Side-chain substitutions in a nanobody designed against HypA

The target is the hydrogenase maturation factor HypA from Desulfovibrionaceae: MHEMSIAQSLLTLVEQELQQRPGSRCTVIRVAHGTLANLVPEAFELAVEALTIGGPMQGVRLELRLVPLRIKCRSCGHEFEPEQKRLGPPLYPCPQCDEELGHTLVQGKELYLESLEIETD

The starting nanobody, numbered sequentially along its chain like the target, is: DVQLVESGGGLVHPGGSLRLSCAASGRTSSIKVMGWFRQAPGKDREFVAAINRDDGSTYYADSVQGRFTISRDNDKNSVYLQMNSLKPEDTAVYYCAASSADIISLRPSNYAYWGRGTQVTVSS

Backbone model:
Amino acid sequence: MHEMSIAQSLLTLVEQELQQRPGSRCTVIRVAHGTLANLVPEAFELAVEALTIGGPMQGVRLELRLVPLRIKCRSCGHEFEPEQKRLGPPLYPCPQCDEELGHTLVQGKELYLESLEIETD
Amino acid sequence: DVQLVESGGGLVHPGGSLRLSCAASGRTSSIKVMGWFRQAPGKDREFVAAINRDDGSTYYADSVQGRFTISRDNDKNSVYLQMNSLKPEDTAVYYCAASSADIISLRPSNYAYWGRGTQVTVSS
């Protein structure tokens, strides 16, 4: 349901673009999403496919780009991409100062339409 | 329909700060994303920052990341842009924009509602 709603919004935006360019079609949609954006990529791809079947955008390519998690150390301000250890609690020791707690999120919750490829004939 | 009114622009020295406000009025219940674009003389309108009103997620252009902060007050149908460490390159007319789509877009053409703009000038 969440992915279907986002897919509907996305395709509405693309349709609005095409109405401004008569005789054009969208061939690629590029969306960037963060690790923490609550988006299941496979479900989102299926939703876009389902909403485009039998319509003017049938066959459009959806390209998803993962935005990696980045955090900023609360003690020294160093920004890094945390490595999740295989075992134990999800601690993110700063590579500069070894602080493990209280870091702030720099990126990883993004969800945005990055670009479109539109062809005119 | 939806009206957007910006405020808070002005003249500031390099390194200074300004806080822009945008208030939405009218049929605001359908608005999902609000954000800011800017246009310097002789240049195209460019994305600055946006926020999803439902979940609070944000996105910033690379040129302002770490210096600007967008925030929301849904009770007042408003968004704010805190601009710190201002540079002469930030000089532009800043426009508030709004969309009913539940996804942030970097494209001006995906925003149905626009304010009239507020001038920000960063100069010594």

All structures here are computed, and every effect on binding is a prediction drawn from them, not a measurement.

Trial 1. Changing alanine 101 to lysine, in the binder's CDR3 loop, appears neutral for predicted binding. The alanine rests against Leu13 on a target helix, and the lysine keeps that contact while reaching the target's Ser9 and Thr12. Elsewhere, binder Ser57 meets target Lys109 and binder Tyr59 leaves target Glu110. A long, flexible side chain evidently fits here, but its wider reach brings no net gain, and the starting design remains the parent sequence.

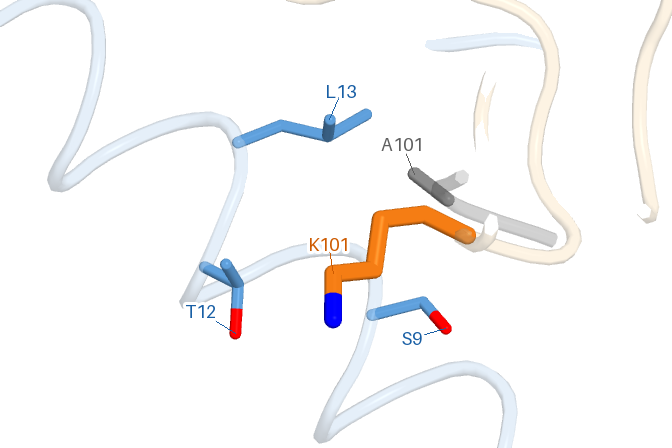
Alanine 101 to lysine beside target Ser9, Thr12 and Leu13, with the old side chain in gray, the new one in orange and the target's residues in blue. Here and below, any dashes link polar atoms that lie close in one sampled model; the text follows the consensus of the predictions, so the two can differ.

Trial 2. Substituting leucine 106 to valine in CDR3 yields a binder predicted to be about equivalent to the parent sequence. Both side chains lie against Tyr112 on a target strand. The valine also touches target Glu114 and forms a backbone hydrogen bond with target Leu113, which binder Arg107 now contacts too. Either hydrophobic residue seems adequate beside the aromatic ring, and the leucine stays.

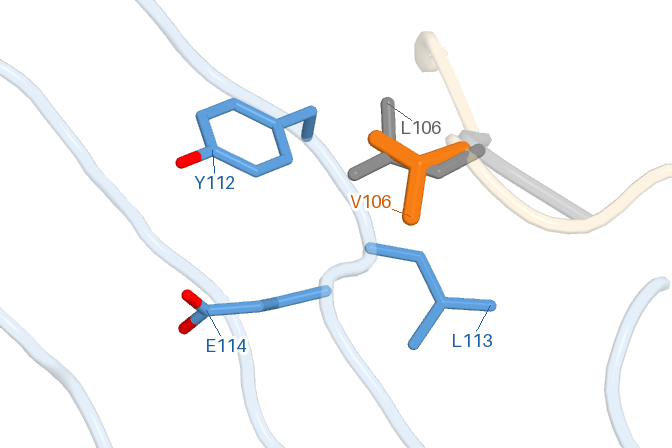
Leucine 106 to valine, with target Tyr112, Leu113 and Glu114.

Trial 3. The aspartate 102 to tyrosine variant shows essentially unchanged binding in the model. This CDR3 residue hydrogen-bonds to target Ser9 through its backbone, an interaction open to either amino acid. The tyrosine adds packing against the target's Ile6 and Ser9, and binder Ser57 meets target Lys109. Covering more of the helix brings no evident benefit, and the substitution is not kept.

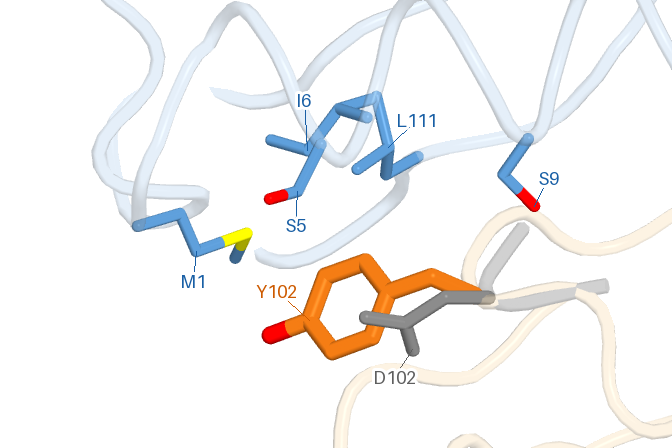
Aspartate 102 to tyrosine, with target Met1, Ser5, Ile6, Ser9 and Leu111.

Trial 4. For arginine 107 to valine, also in CDR3, the predicted verdict is an impaired binder. The arginine forms a salt bridge with Glu17 on the target helix and lies against target Leu116, although it also comes close to the like charge of target Arg21. Valine is short and uncharged, and only grazes Glu17. The loss of reach and charge probably outweighs any relief from repulsion, and the parent sequence stands.

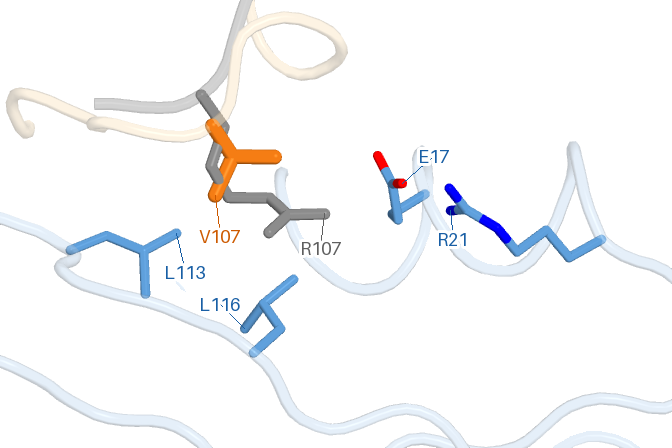
Arginine 107 to valine, with target Glu17, Arg21, Leu113 and Leu116.

Trial 5. Changing asparagine 110 to isoleucine in CDR3 appears to compromise predicted binding severely. The asparagine sits against target Leu13 and hydrogen-bonds both to that residue's backbone and to target Glu17. An isoleucine side chain can make no hydrogen bonds, so the loss of this polar anchor is a likely cause. The variant gives no reliable model of the complex in which to check that reading, and it is discarded.

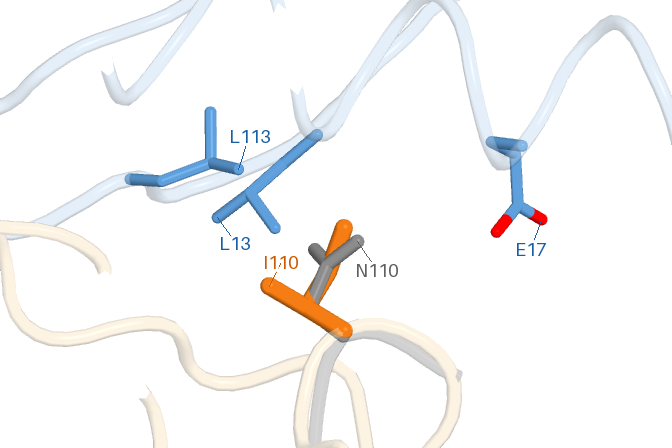
Asparagine 110 to isoleucine, with target Leu13, Glu17 and Leu113.

Trial 6. Substituting serine 105 to arginine in CDR3 yields what is predicted to be a much looser binder. The small serine lies against target Leu113, right where its neighbor, binder Ile104, pairs with the backbone of the target strand. No dependable placement emerges for the variant. A large, charged group plausibly finds neither room nor a partner on this hydrophobic surface, and the serine is retained.

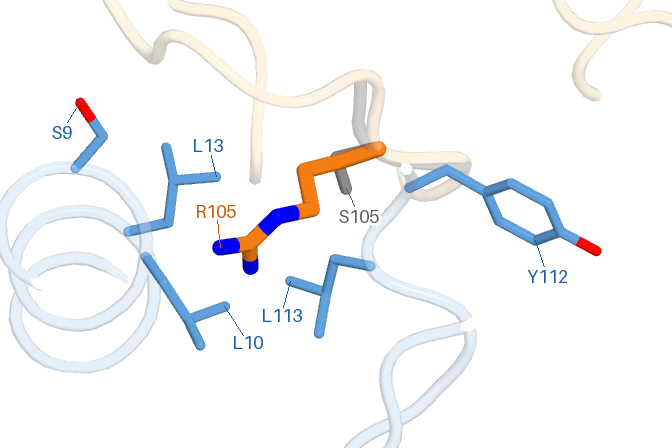
Serine 105 to arginine, laid onto the earlier design's pose, with target Ser9, Leu10, Leu13, Tyr112 and Leu113.

Trial 7. The serine 105 to lysine variant shows far poorer computed binding. Again the model cannot settle on a position for the binder. Lysine is slimmer than arginine but still long and positive, and seems no better suited to the serine's place against target Leu113. Since both residues add bulk and charge together, these trials cannot say which matters more. The parent sequence is unchanged.

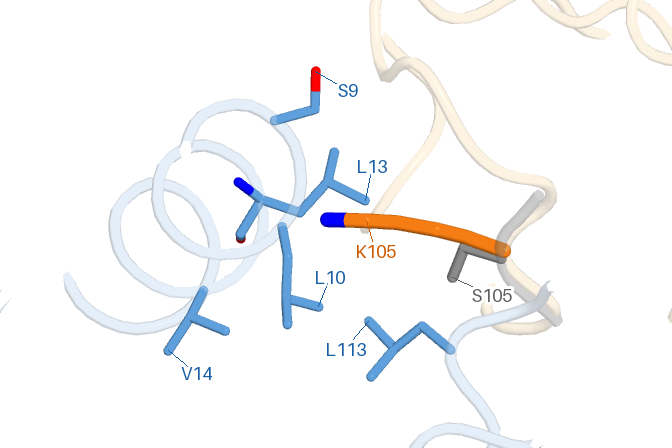
Serine 105 to lysine, laid onto the earlier design's pose, with target Ser9, Leu10, Leu13, Val14 and Leu113.

Trial 8. For arginine 107 to lysine, the modeled verdict is an improved binder. The lysine lies against target Glu17 without the former salt bridge, gives up target Leu116, and remains near target Arg21. Binder Ile103 gains contact with target Ile6, while binder Tyr59 loses its contact with target Glu110 and its hydrogen bond to target Tyr112, and binder Leu106 leaves that same tyrosine. These shifts do not readily explain the gain. Taken with the valine result, they suggest that a long, positive side chain near Glu17 matters more than the salt bridge itself. This variant becomes the parent sequence.

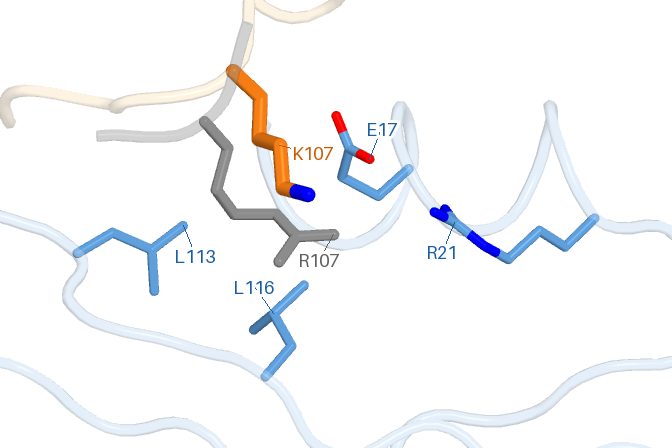
Arginine 107 to lysine, with target Glu17, Arg21, Leu113 and Leu116.

Trial 9. Changing aspartate 102 to asparagine appears to boost predicted binding. The backbone hydrogen bond to target Ser9 persists, and the new model shows binder Leu106 back against target Tyr112 and binder Asn110 hydrogen-bonded to target Glu17. The substitution removes a negative charge while preserving size and polarity. Uncharged tyrosine gives no gain in the earlier parent sequence, so a compact neutral group may be what suits the site, although the residue's own contacts do not show why. Asn102 is carried forward with Lys107.

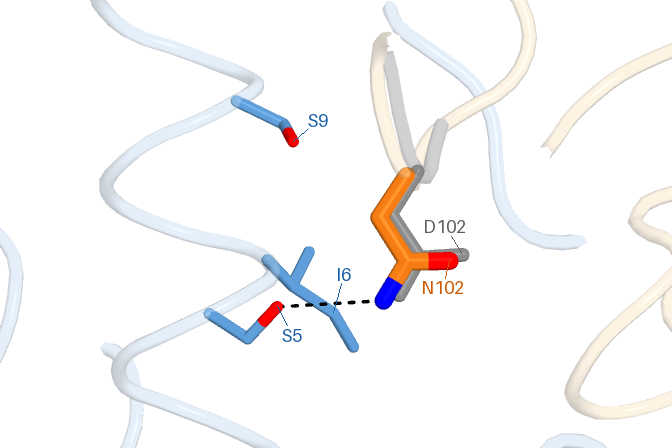
Aspartate 102 to asparagine, with target Ser5, Ile6 and Ser9.

Trial 10. Substituting isoleucine 103 to methionine in CDR3 yields a far looser binder in the prediction. The isoleucine fills a largely hydrophobic site between the target's helix (Ile6, Ser9, Leu10, Leu13) and strands (Val31, Leu111, Tyr112). Methionine keeps much of this packing but loses Ile6 and Ser9. Binder Asn110 also loses its hydrogen bond to target Glu17, while binder Tyr59 regains its bond to target Tyr112 and binder Ser105 touches target Leu13. The site seems to select for shape as well as hydrophobicity, preferring the branched side chain to a linear, flexible one. The isoleucine stays.

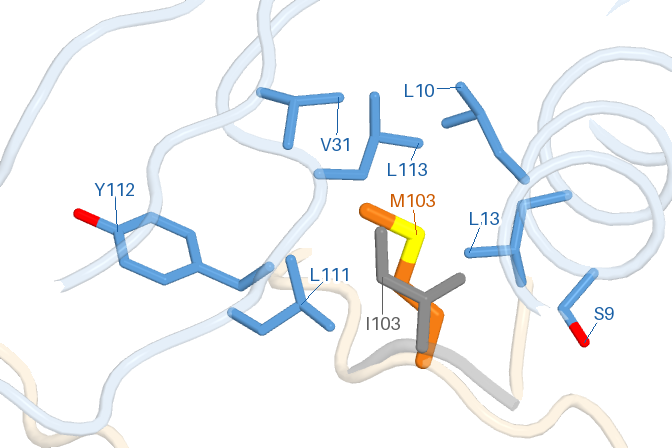
Isoleucine 103 to methionine, with target Ser9, Leu10, Leu13, Val31, Leu111, Tyr112 and Leu113.

Trial 11. The serine 100 to glycine variant shows about the same predicted binding as the parent sequence. Either residue at this CDR3 position only brushes target Ser9, so removing the side chain takes little from the interface. A backbone hydrogen bond appears between binder Ile104 and target Leu111 without a clear benefit, and the substitution is not adopted.

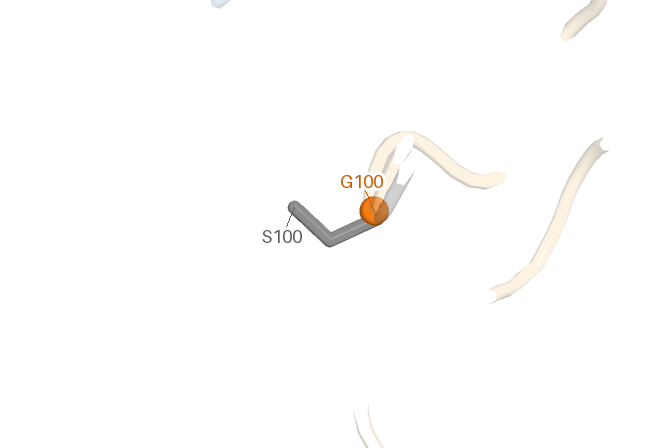
Serine 100 to glycine, with no target residue near enough to be drawn.

Trial 12. For alanine 101 to isoleucine, the computed verdict is a greatly impaired binder. The isoleucine keeps target Leu13 and adds target Ser9 and Thr12, just as lysine does in the first trial. Binder Ser105 now touches target Leu13, but binder Ile103 loses target Ile6. Because lysine is tolerated, albeit in an earlier parent sequence, size alone is an unlikely cause. Isoleucine branches at the beta carbon, and bulk so near the backbone may shift the loop against the helix. The alanine is retained.

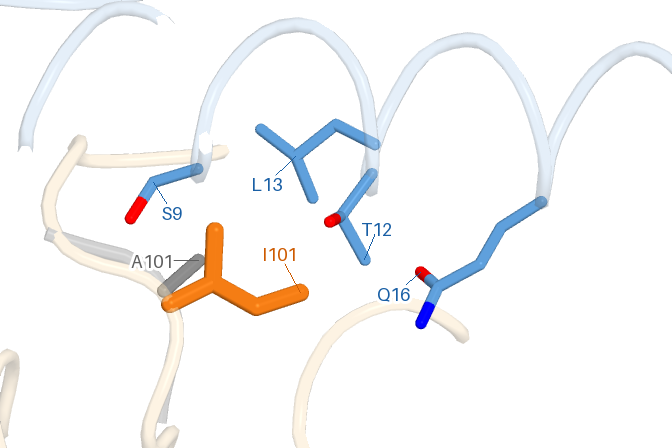
Alanine 101 to isoleucine, with target Ser9, Thr12, Leu13 and Gln16.

Trial 13. Changing alanine 101 to valine appears to weaken predicted binding sharply. The valine touches target Ser9 as well as Leu13. Binder Ile103 moves off the target's Ile6 and Ser9 and onto its Leu113, and binder Asn110 loses a hydrogen bond to target Gln16. A new salt bridge between binder Lys107 and target Glu17 does not compensate. Valine is also beta-branched, which supports the inference that branching here unseats Ile103. The parent sequence again keeps its alanine.

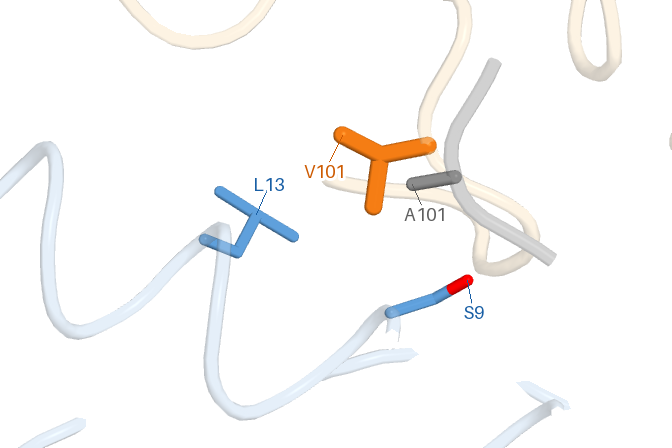
Alanine 101 to valine, with target Ser9 and Leu13.

Trial 14. Substituting serine 57 to threonine, in CDR2, yields a binder predicted to be tighter. The serine makes only glancing contact with Lys109, in a target loop, whereas the threonine nestles against the target's Ala37, Lys109, Glu110 and Leu111. Binder Ile104 also gains a backbone hydrogen bond with target Leu111. That bond accompanies no gain in trial 11, so the likelier cause is the added methyl group filling a small gap. Thr57 joins the parent sequence.

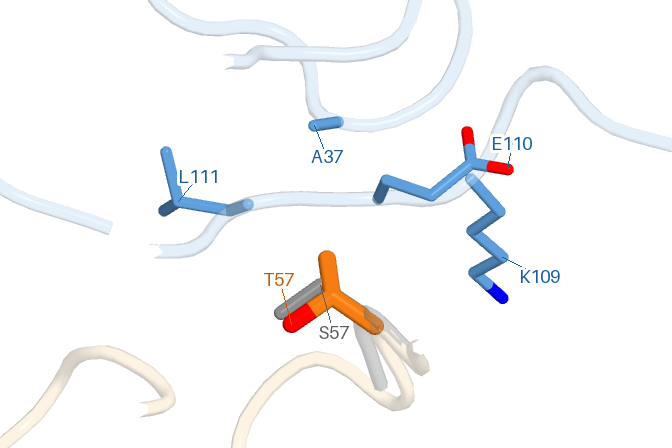
Serine 57 to threonine, with target Ala37, Lys109, Glu110 and Leu111.

Trial 15. The threonine 57 to tyrosine variant shows much poorer binding in the prediction. The threonine's fit against the target's Ala37, Lys109, Glu110 and Leu111 gives way to a complex that cannot be modeled with confidence. A recess that accommodates an extra methyl group is probably too small for an aromatic ring, and the threonine stays.

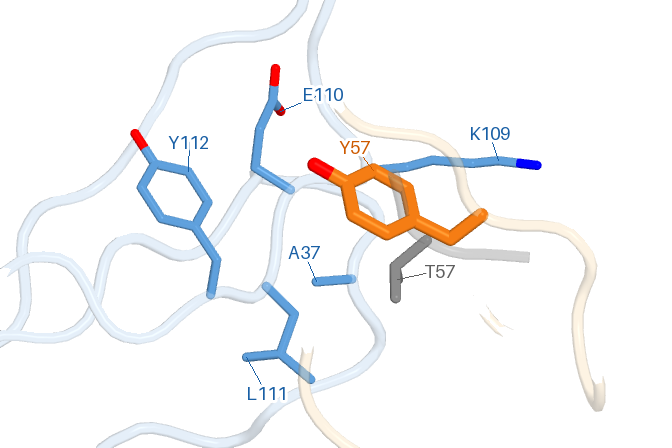
Threonine 57 to tyrosine, with target Ala37, Lys109, Glu110, Leu111 and Tyr112.

The best design combines arginine 107 to lysine, aspartate 102 to asparagine and serine 57 to threonine. It is predicted to bind far better than the starting nanobody, and its interface is modeled with confidence. Its sequence is: DVQLVESGGGLVHPGGSLRLSCAASGRTSSIKVMGWFRQAPGKDREFVAAINRDDGTTYYADSVQGRFTISRDNDKNSVYLQMNSLKPEDTAVYYCAASSANIISLKPSNYAYWGRGTQVTVSS

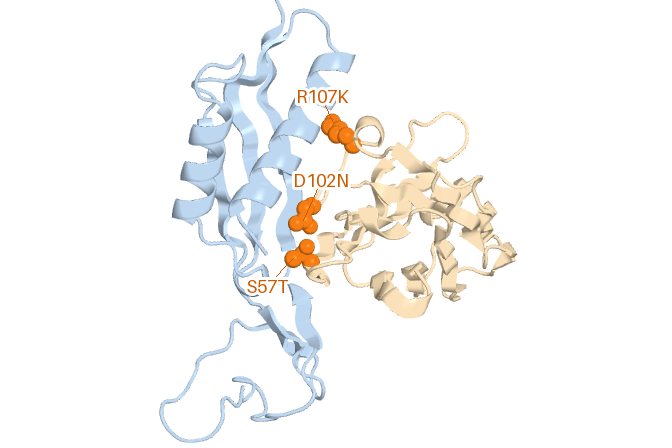
The whole final complex, with the target in pale blue, the binder in pale orange and the side chains that differ from the start as orange spheres.

The predictions favor a binder whose CDR3 grips the target's helix and strand together. At the center, binder Ile103 supplies a branched hydrophobic side chain between them, and binder Ile104 pairs with the backbone of target Leu111 and Leu113. Along the helix, the favored binder residues are a small Ala101 against target Leu13, a compact neutral Asn102 at target Ser9, and a polar Asn110 bonded to target Gln16 and the Leu13 backbone. Target Glu17 is met by a hydrogen bond from binder Ser109 and by a long positive side chain at 107, preferably lysine. In CDR2, the binder's Thr57 fills the recess beside target Ala37, its Thr58 pairs with the backbone of target Lys109, and its Tyr59 rests on target Tyr112.

Binder positions 100 and 106 tolerate the modest changes tried. The predictions disfavor beta-branching at 101, methionine at 103, long positive residues at 105, a short hydrophobic residue at 107, isoleucine in place of the amide at 110, and an aromatic ring at 57. Overall, they favor small adjustments of shape and charge that keep Ile103 seated over larger side chains that simply touch more of the target.